# Fitting a minibinder to a phosphopantetheine-binding protein

A surface that mixes nonpolar and charged side chains poses a chemical problem: a binder must cover the greasy parts without stranding polar groups away from water. Here that surface was a helical stretch and adjoining loop on a phosphopantetheine-binding protein from Actinomycetes, and the binder was a 73-residue minibinder.

The target sequence, possibly one domain of the protein: MLSTADIKERVVEQLMETLEDVGVVVPGIDGSDELNALGLSSMLYARLVLKLEAEFGVEVFSGAEQPPNVRTVDDVVDAFARAIA

The starting binder: SDLLMVLLLKAAYKLVRRGLGEEDFFSFFSEDERERLRRQGVDQDDPDSDVVRAIRALQAGDEAEFLRIFNSN

Predicted complex (target, then binder):
């Protein structure tokens, strides 16, 4: 059973990898960081969503039950935690 | 609406504005990512797919059609 902390670790890892793919290296990612402030373009955000949904085996952002107000890293974590539960 | 579809349509808009097309858009994704997109109805080989329709509308200068597709998602 994945804890919210375990989910957050995976989200942060995938987010860092996604940014690194386009040459963006951040020294650290905090749960309160806003996604747009990290430089996450619409294309990169779509890639992140696809990678996370594949890793967790759920459809969070492409299904009928979409989380509103996804602005921060913690918002993403919470959306996946809800979908996995 | 579907956040993934909104993100893809926004990305398509910016990509076409830079003079790029369908092949460039889908080449950004890995094969595994493209397969997952296909399962969700985003299929590079389907001319009725909303993303393909949107890119073609933008390339034809038909922003009204792009907006209809965008607003229906």

No experiment stands behind these structures or binding outcomes; all are computed predictions.

## The target's loop and its neighbours

The first design changed binder serine 1 to aspartate, and binding was predicted to be disfavoured. Ser1, at the tip of the chain, had made a backbone hydrogen bond with target Gln66. With aspartate, no reliable bound arrangement emerged, leaving the cause unclear. The starting design remained the running best.

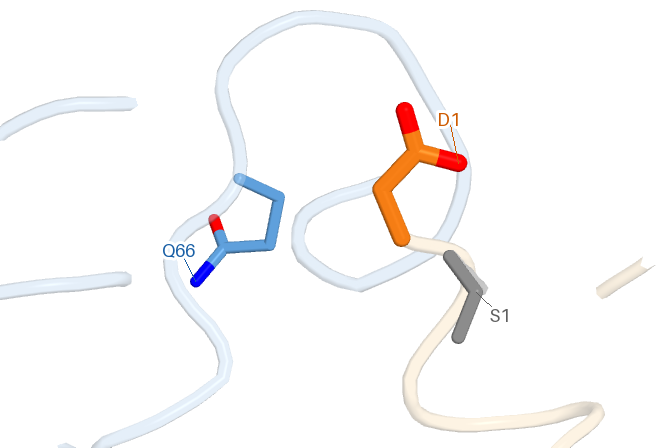
Binder serine 1 to aspartate near target Gln66, with the old side chain gray, the new one orange and the target's residues blue. Here and below, any dashes link polar atoms that lie close in one sampled model; the text goes by what most predictions agree on, which may be fewer bonds.

With the replacement of glutamine 40 to arginine, in the binder's third helix, binding was expected to increase. Gln40 had hydrogen-bonded to target Ser62, whereas Arg40 formed salt bridges with target Glu53 and Glu59 and lay against the latter. A long, positive side chain plausibly suited this acidic pair. Nearby, binder Asp2 moved from target Ser62 to Phe61, and binder Leu3 traded its packing and backbone hydrogen bond with Phe61 for contact with target Val49 and Val60. This became the running best.

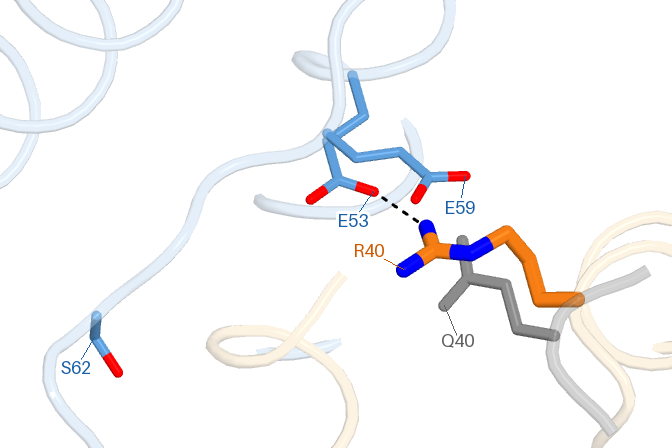
Binder glutamine 40 to arginine, with target Glu53, Glu59 and Ser62.

## The helical face and its charged border

Changing leucine 7 to phenylalanine, in the binder's first helix, was classed as reducing predicted affinity. Leu7 had nestled against target Tyr45, Ala46 and Val49, but Phe7 kept only Tyr45. Binder Asp2 and Phe28 also lost their respective contacts with target Phe61 and Leu44, although binder Phe29 gained target Leu50. The flat ring probably fitted less well than branched leucine, which stayed.

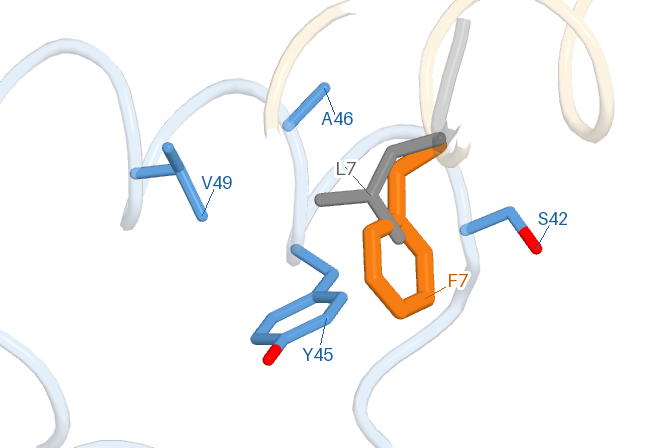
Binder leucine 7 to phenylalanine, with target Ser42, Tyr45, Ala46 and Val49.

In brief, the prediction for binder leucine 37 to asparagine was far worse. Leu37, in the third helix, had rested on target Leu50, and the variant could not be placed with confidence. An amide seeks hydrogen bonds that a leucine side chain cannot offer, which may explain the loss. Leu37 was retained.

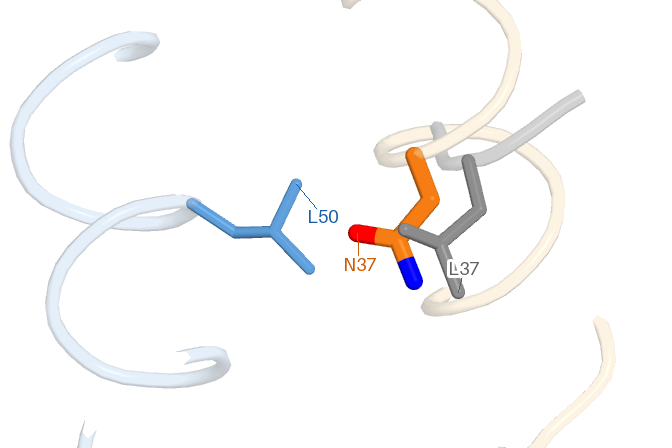
Binder leucine 37 to asparagine, overlaid on the earlier design's pose beside target Leu50.

Under the replacement of binder arginine 40 to asparagine, the modelled interaction was disfavoured. The salt bridges to target Glu53 and Glu59 gave way to a hydrogen bond with target Ser62. The binder shifted, and its Asp2 and Leu3 resumed their starting contacts. Asparagine thus behaved much like glutamine, suggesting that the newer arrangement depended on arginine's charge and reach.

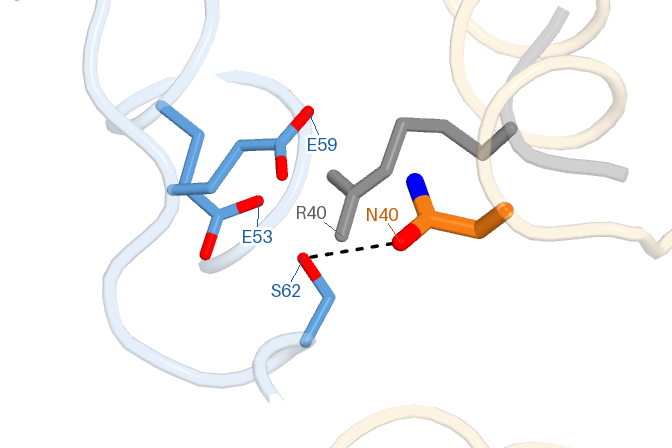
Binder arginine 40 to asparagine, with target Glu53, Glu59 and Ser62.

Changing binder arginine 40 to glycine was expected to decrease binding relative to the running best. Glycine had no side chain to offer target Glu53 and Glu59, and no dependable complex was obtained. Its flexibility may also have loosened the helix. Arg40 was carried forward.

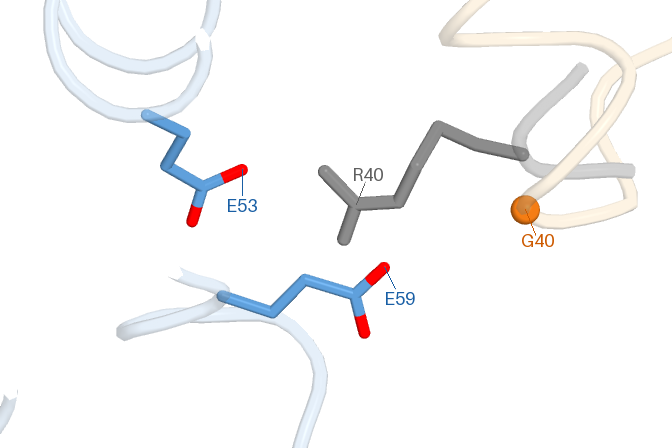
Binder arginine 40 to glycine, with target Glu53 and Glu59.

The replacement of glutamate 33 to phenylalanine, also in the binder's third helix, was computed to be strongly affinity-reducing. Glu33 had paired its charge with target Arg47 while leaning on target Leu50. The variant's placement was uncertain, but a bulky, neutral ring could not have kept that salt bridge, a likely reason for the drop. Glu33 stayed.

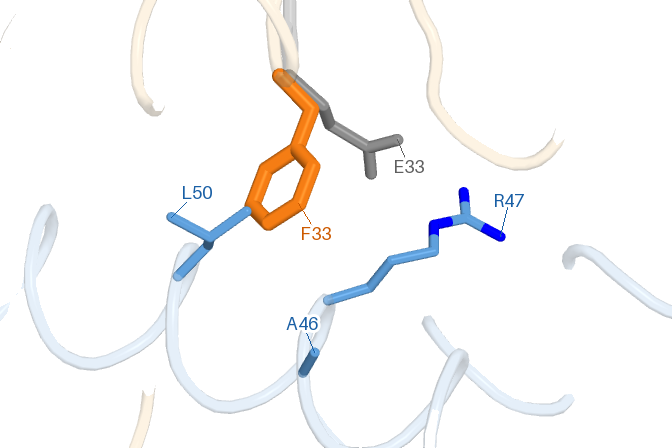
Binder glutamate 33 to phenylalanine, overlaid on the earlier design's pose with target Ala46, Arg47 and Leu50.

## The two ends of the binder's first helix

In a word, the forecast for binder lysine 14 to threonine was neutral. Lys14 had hydrogen-bonded to target Ser42, while the shorter Thr14 made no lasting contact. Lysine's bond apparently contributed little overall, as is common when water can serve as an alternative partner. The running best kept lysine.

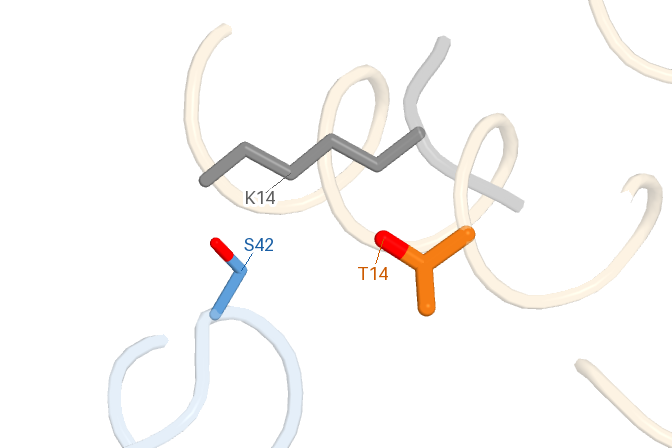
Binder lysine 14 to threonine, with target Ser42.

With binder aspartate 2 to serine, interaction was predicted to be strongly favoured. Asp2, just before the first helix, had pressed against target Phe61, whereas Ser2 only grazed target Val60 and Phe61. These lighter contacts did not explain so large a gain. Possibly it helped to remove a negative charge from beside nonpolar residues in a loop that also carried target Glu59. Ser2 joined Arg40 in the running best.

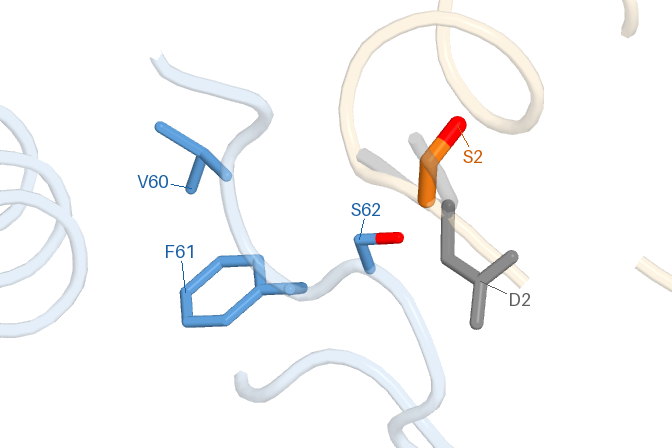
Binder aspartate 2 to serine, with target Val60, Phe61 and Ser62.

After the replacement of binder lysine 14 to glutamate, binding was expected to rise above the running best. Both residues hydrogen-bonded to target Ser42, so the partner was unchanged. A serine hydroxyl can donate or accept a hydrogen bond, and here it may have paired better with a carboxylate; the reversed charge might also have suited the surroundings. Glu14 was adopted.

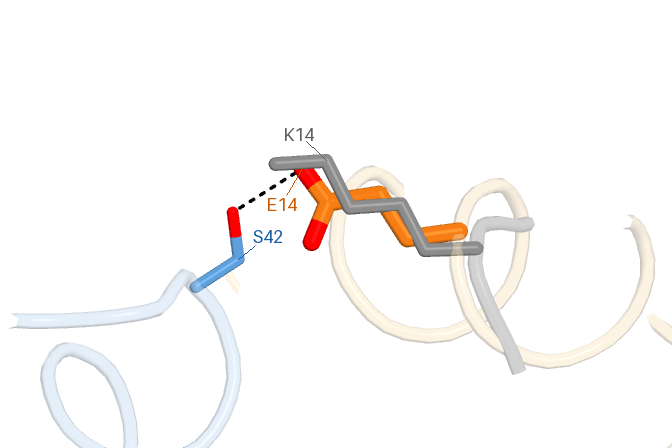
Binder lysine 14 to glutamate, with target Ser42.

## Around target Ser42 and Met43

Changing phenylalanine 25 to histidine, in the binder's second helix, fell among the predicted affinity-reducing replacements. Either ring sat against target Met43, so no lost contact accounted for the result. The smaller, more polar histidine was probably a poorer companion for methionine, and Phe25 stayed.

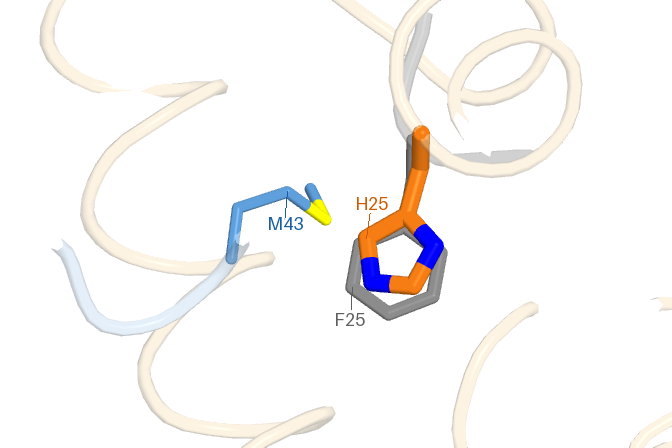
Binder phenylalanine 25 to histidine, with target Met43.

The computed verdict on binder lysine 10 to glutamine was, in short, neutral. From the first helix, both side chains merely brushed target Ser42. A backbone hydrogen bond appeared between binder Ser1 and target Ser62 without evident benefit, and the replacement was not kept.

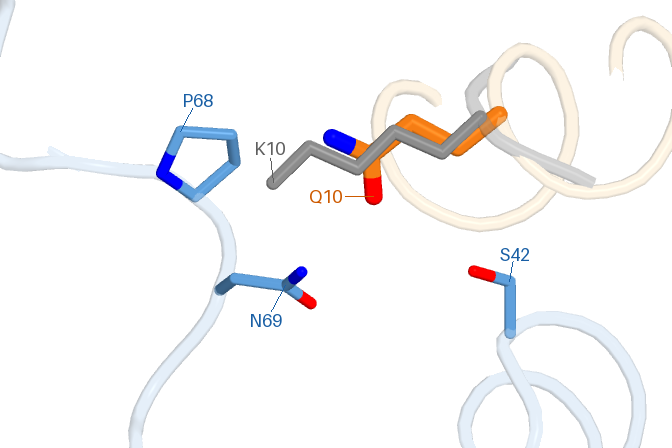
Binder lysine 10 to glutamine, with target Ser42, Pro68 and Asn69.

## The rim and the surrounding helices

Under binder serine 27 to asparagine, predicted binding was essentially unaffected. Neither residue at this second-helix position engaged the target consistently, which probably explained the indifference. The running best was unchanged.

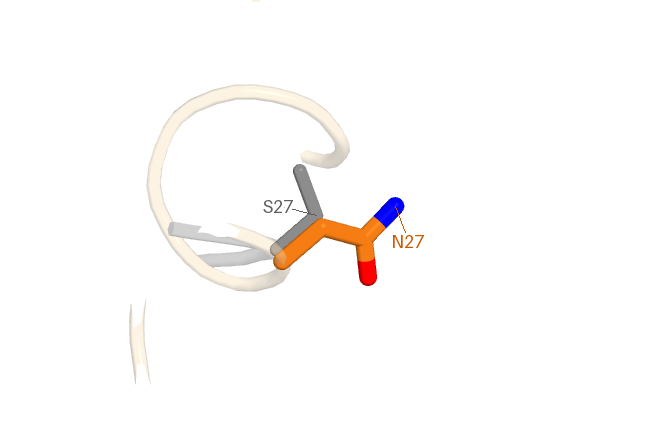
Binder serine 27 to asparagine, with no target residue near enough to draw.

With binder serine 1 to tyrosine, binding was expected to fall far below the running best. Ser1 had skimmed the target loop from Phe61 to Ala64. Tyr1 made backbone hydrogen bonds with target Ser62, and binder Ser2 settled against target Phe61. These added contacts left the loss unexplained, although accommodating a large ring might have carried a cost. Ser1 was retained.

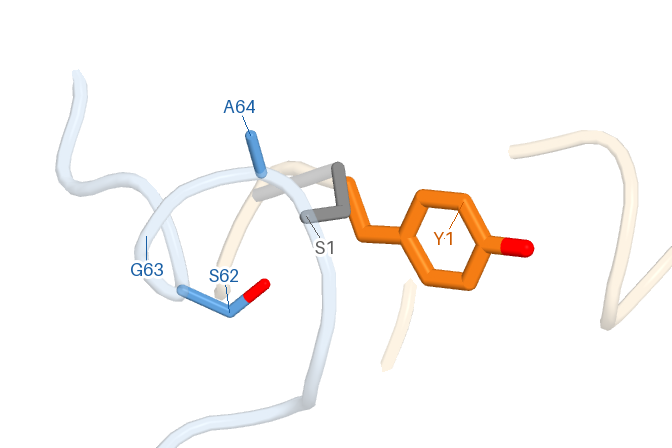
Binder serine 1 to tyrosine, with target Ser62, Gly63 and Ala64.

The replacement of binder glutamate 14 to arginine was classed as lowering modelled affinity. Arg14 still hydrogen-bonded to target Ser42. Since both lysine and arginine made that bond yet trailed glutamate, and threonine had matched lysine without it, negative charge seemed to matter more than simply having a bond. Glu14 stayed.

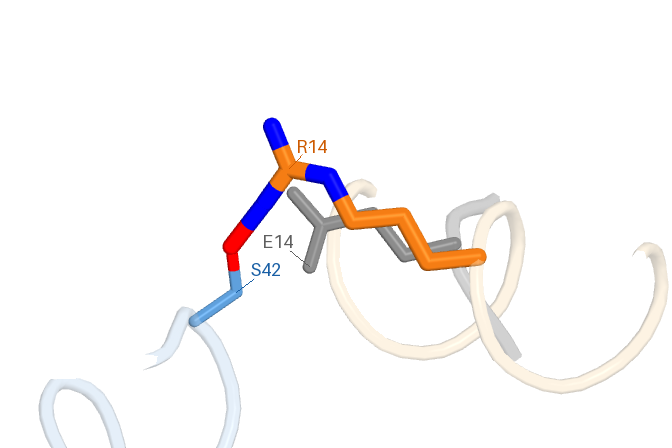
Binder glutamate 14 to arginine, with target Ser42.

One word summed up the prediction for binder phenylalanine 66 to tyrosine: neutral. Neither ring, in the fifth helix, held a steady contact with the target, so the added hydroxyl presumably had little to contribute. Binder Phe29 picked up target Leu50 to no clear advantage, and the replacement was set aside.

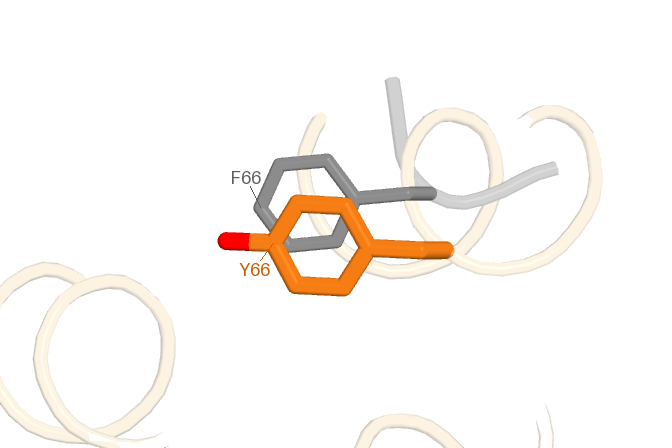
Binder phenylalanine 66 to tyrosine, with no target residue close enough to show.

## The interface as a whole

The best design overall combined aspartate 2 to serine, lysine 14 to glutamate and glutamine 40 to arginine. Its interface was modelled with confidence, and it was predicted to bind far better than the start.

Its sequence: SSLLMVLLLKAAYELVRRGLGEEDFFSFFSEDERERLRRRGVDQDDPDSDVVRAIRALQAGDEAEFLRIFNSN

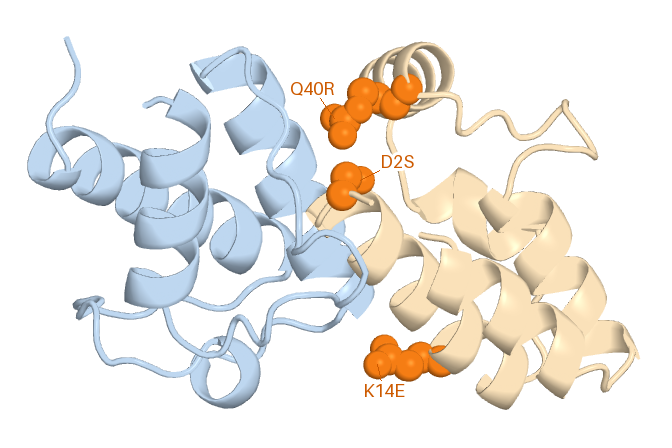
The whole final complex, with the target pale blue, the binder pale orange and side chains that differ from the start as orange spheres.

The predictions favoured a nonpolar centre. Binder Leu3, Leu4, Leu7 and Leu8 together covered target Tyr45, Ala46, Val49, Leu50 and Val60, while binder Ala11, Phe25, Phe28 and Phe29 gathered around target Met43. Where alternatives were tried, the preference was for leucine over an aromatic ring at binder position 7, leucine over an amide at 37, and phenylalanine over histidine at 25.

Around that centre, they favoured specific charges on the binder: Glu33 for target Arg47, Arg40 for target Glu53 and Glu59, and Glu14 beside target Ser42. Small, neutral serines did best at binder positions 1 and 2, while positions 10, 27 and 66 tolerated the single replacement each received. The predictions argued against making the central contacts more polar, giving up the salt bridges, or placing aspartate or a bulky ring at the binder's tip beside the target loop.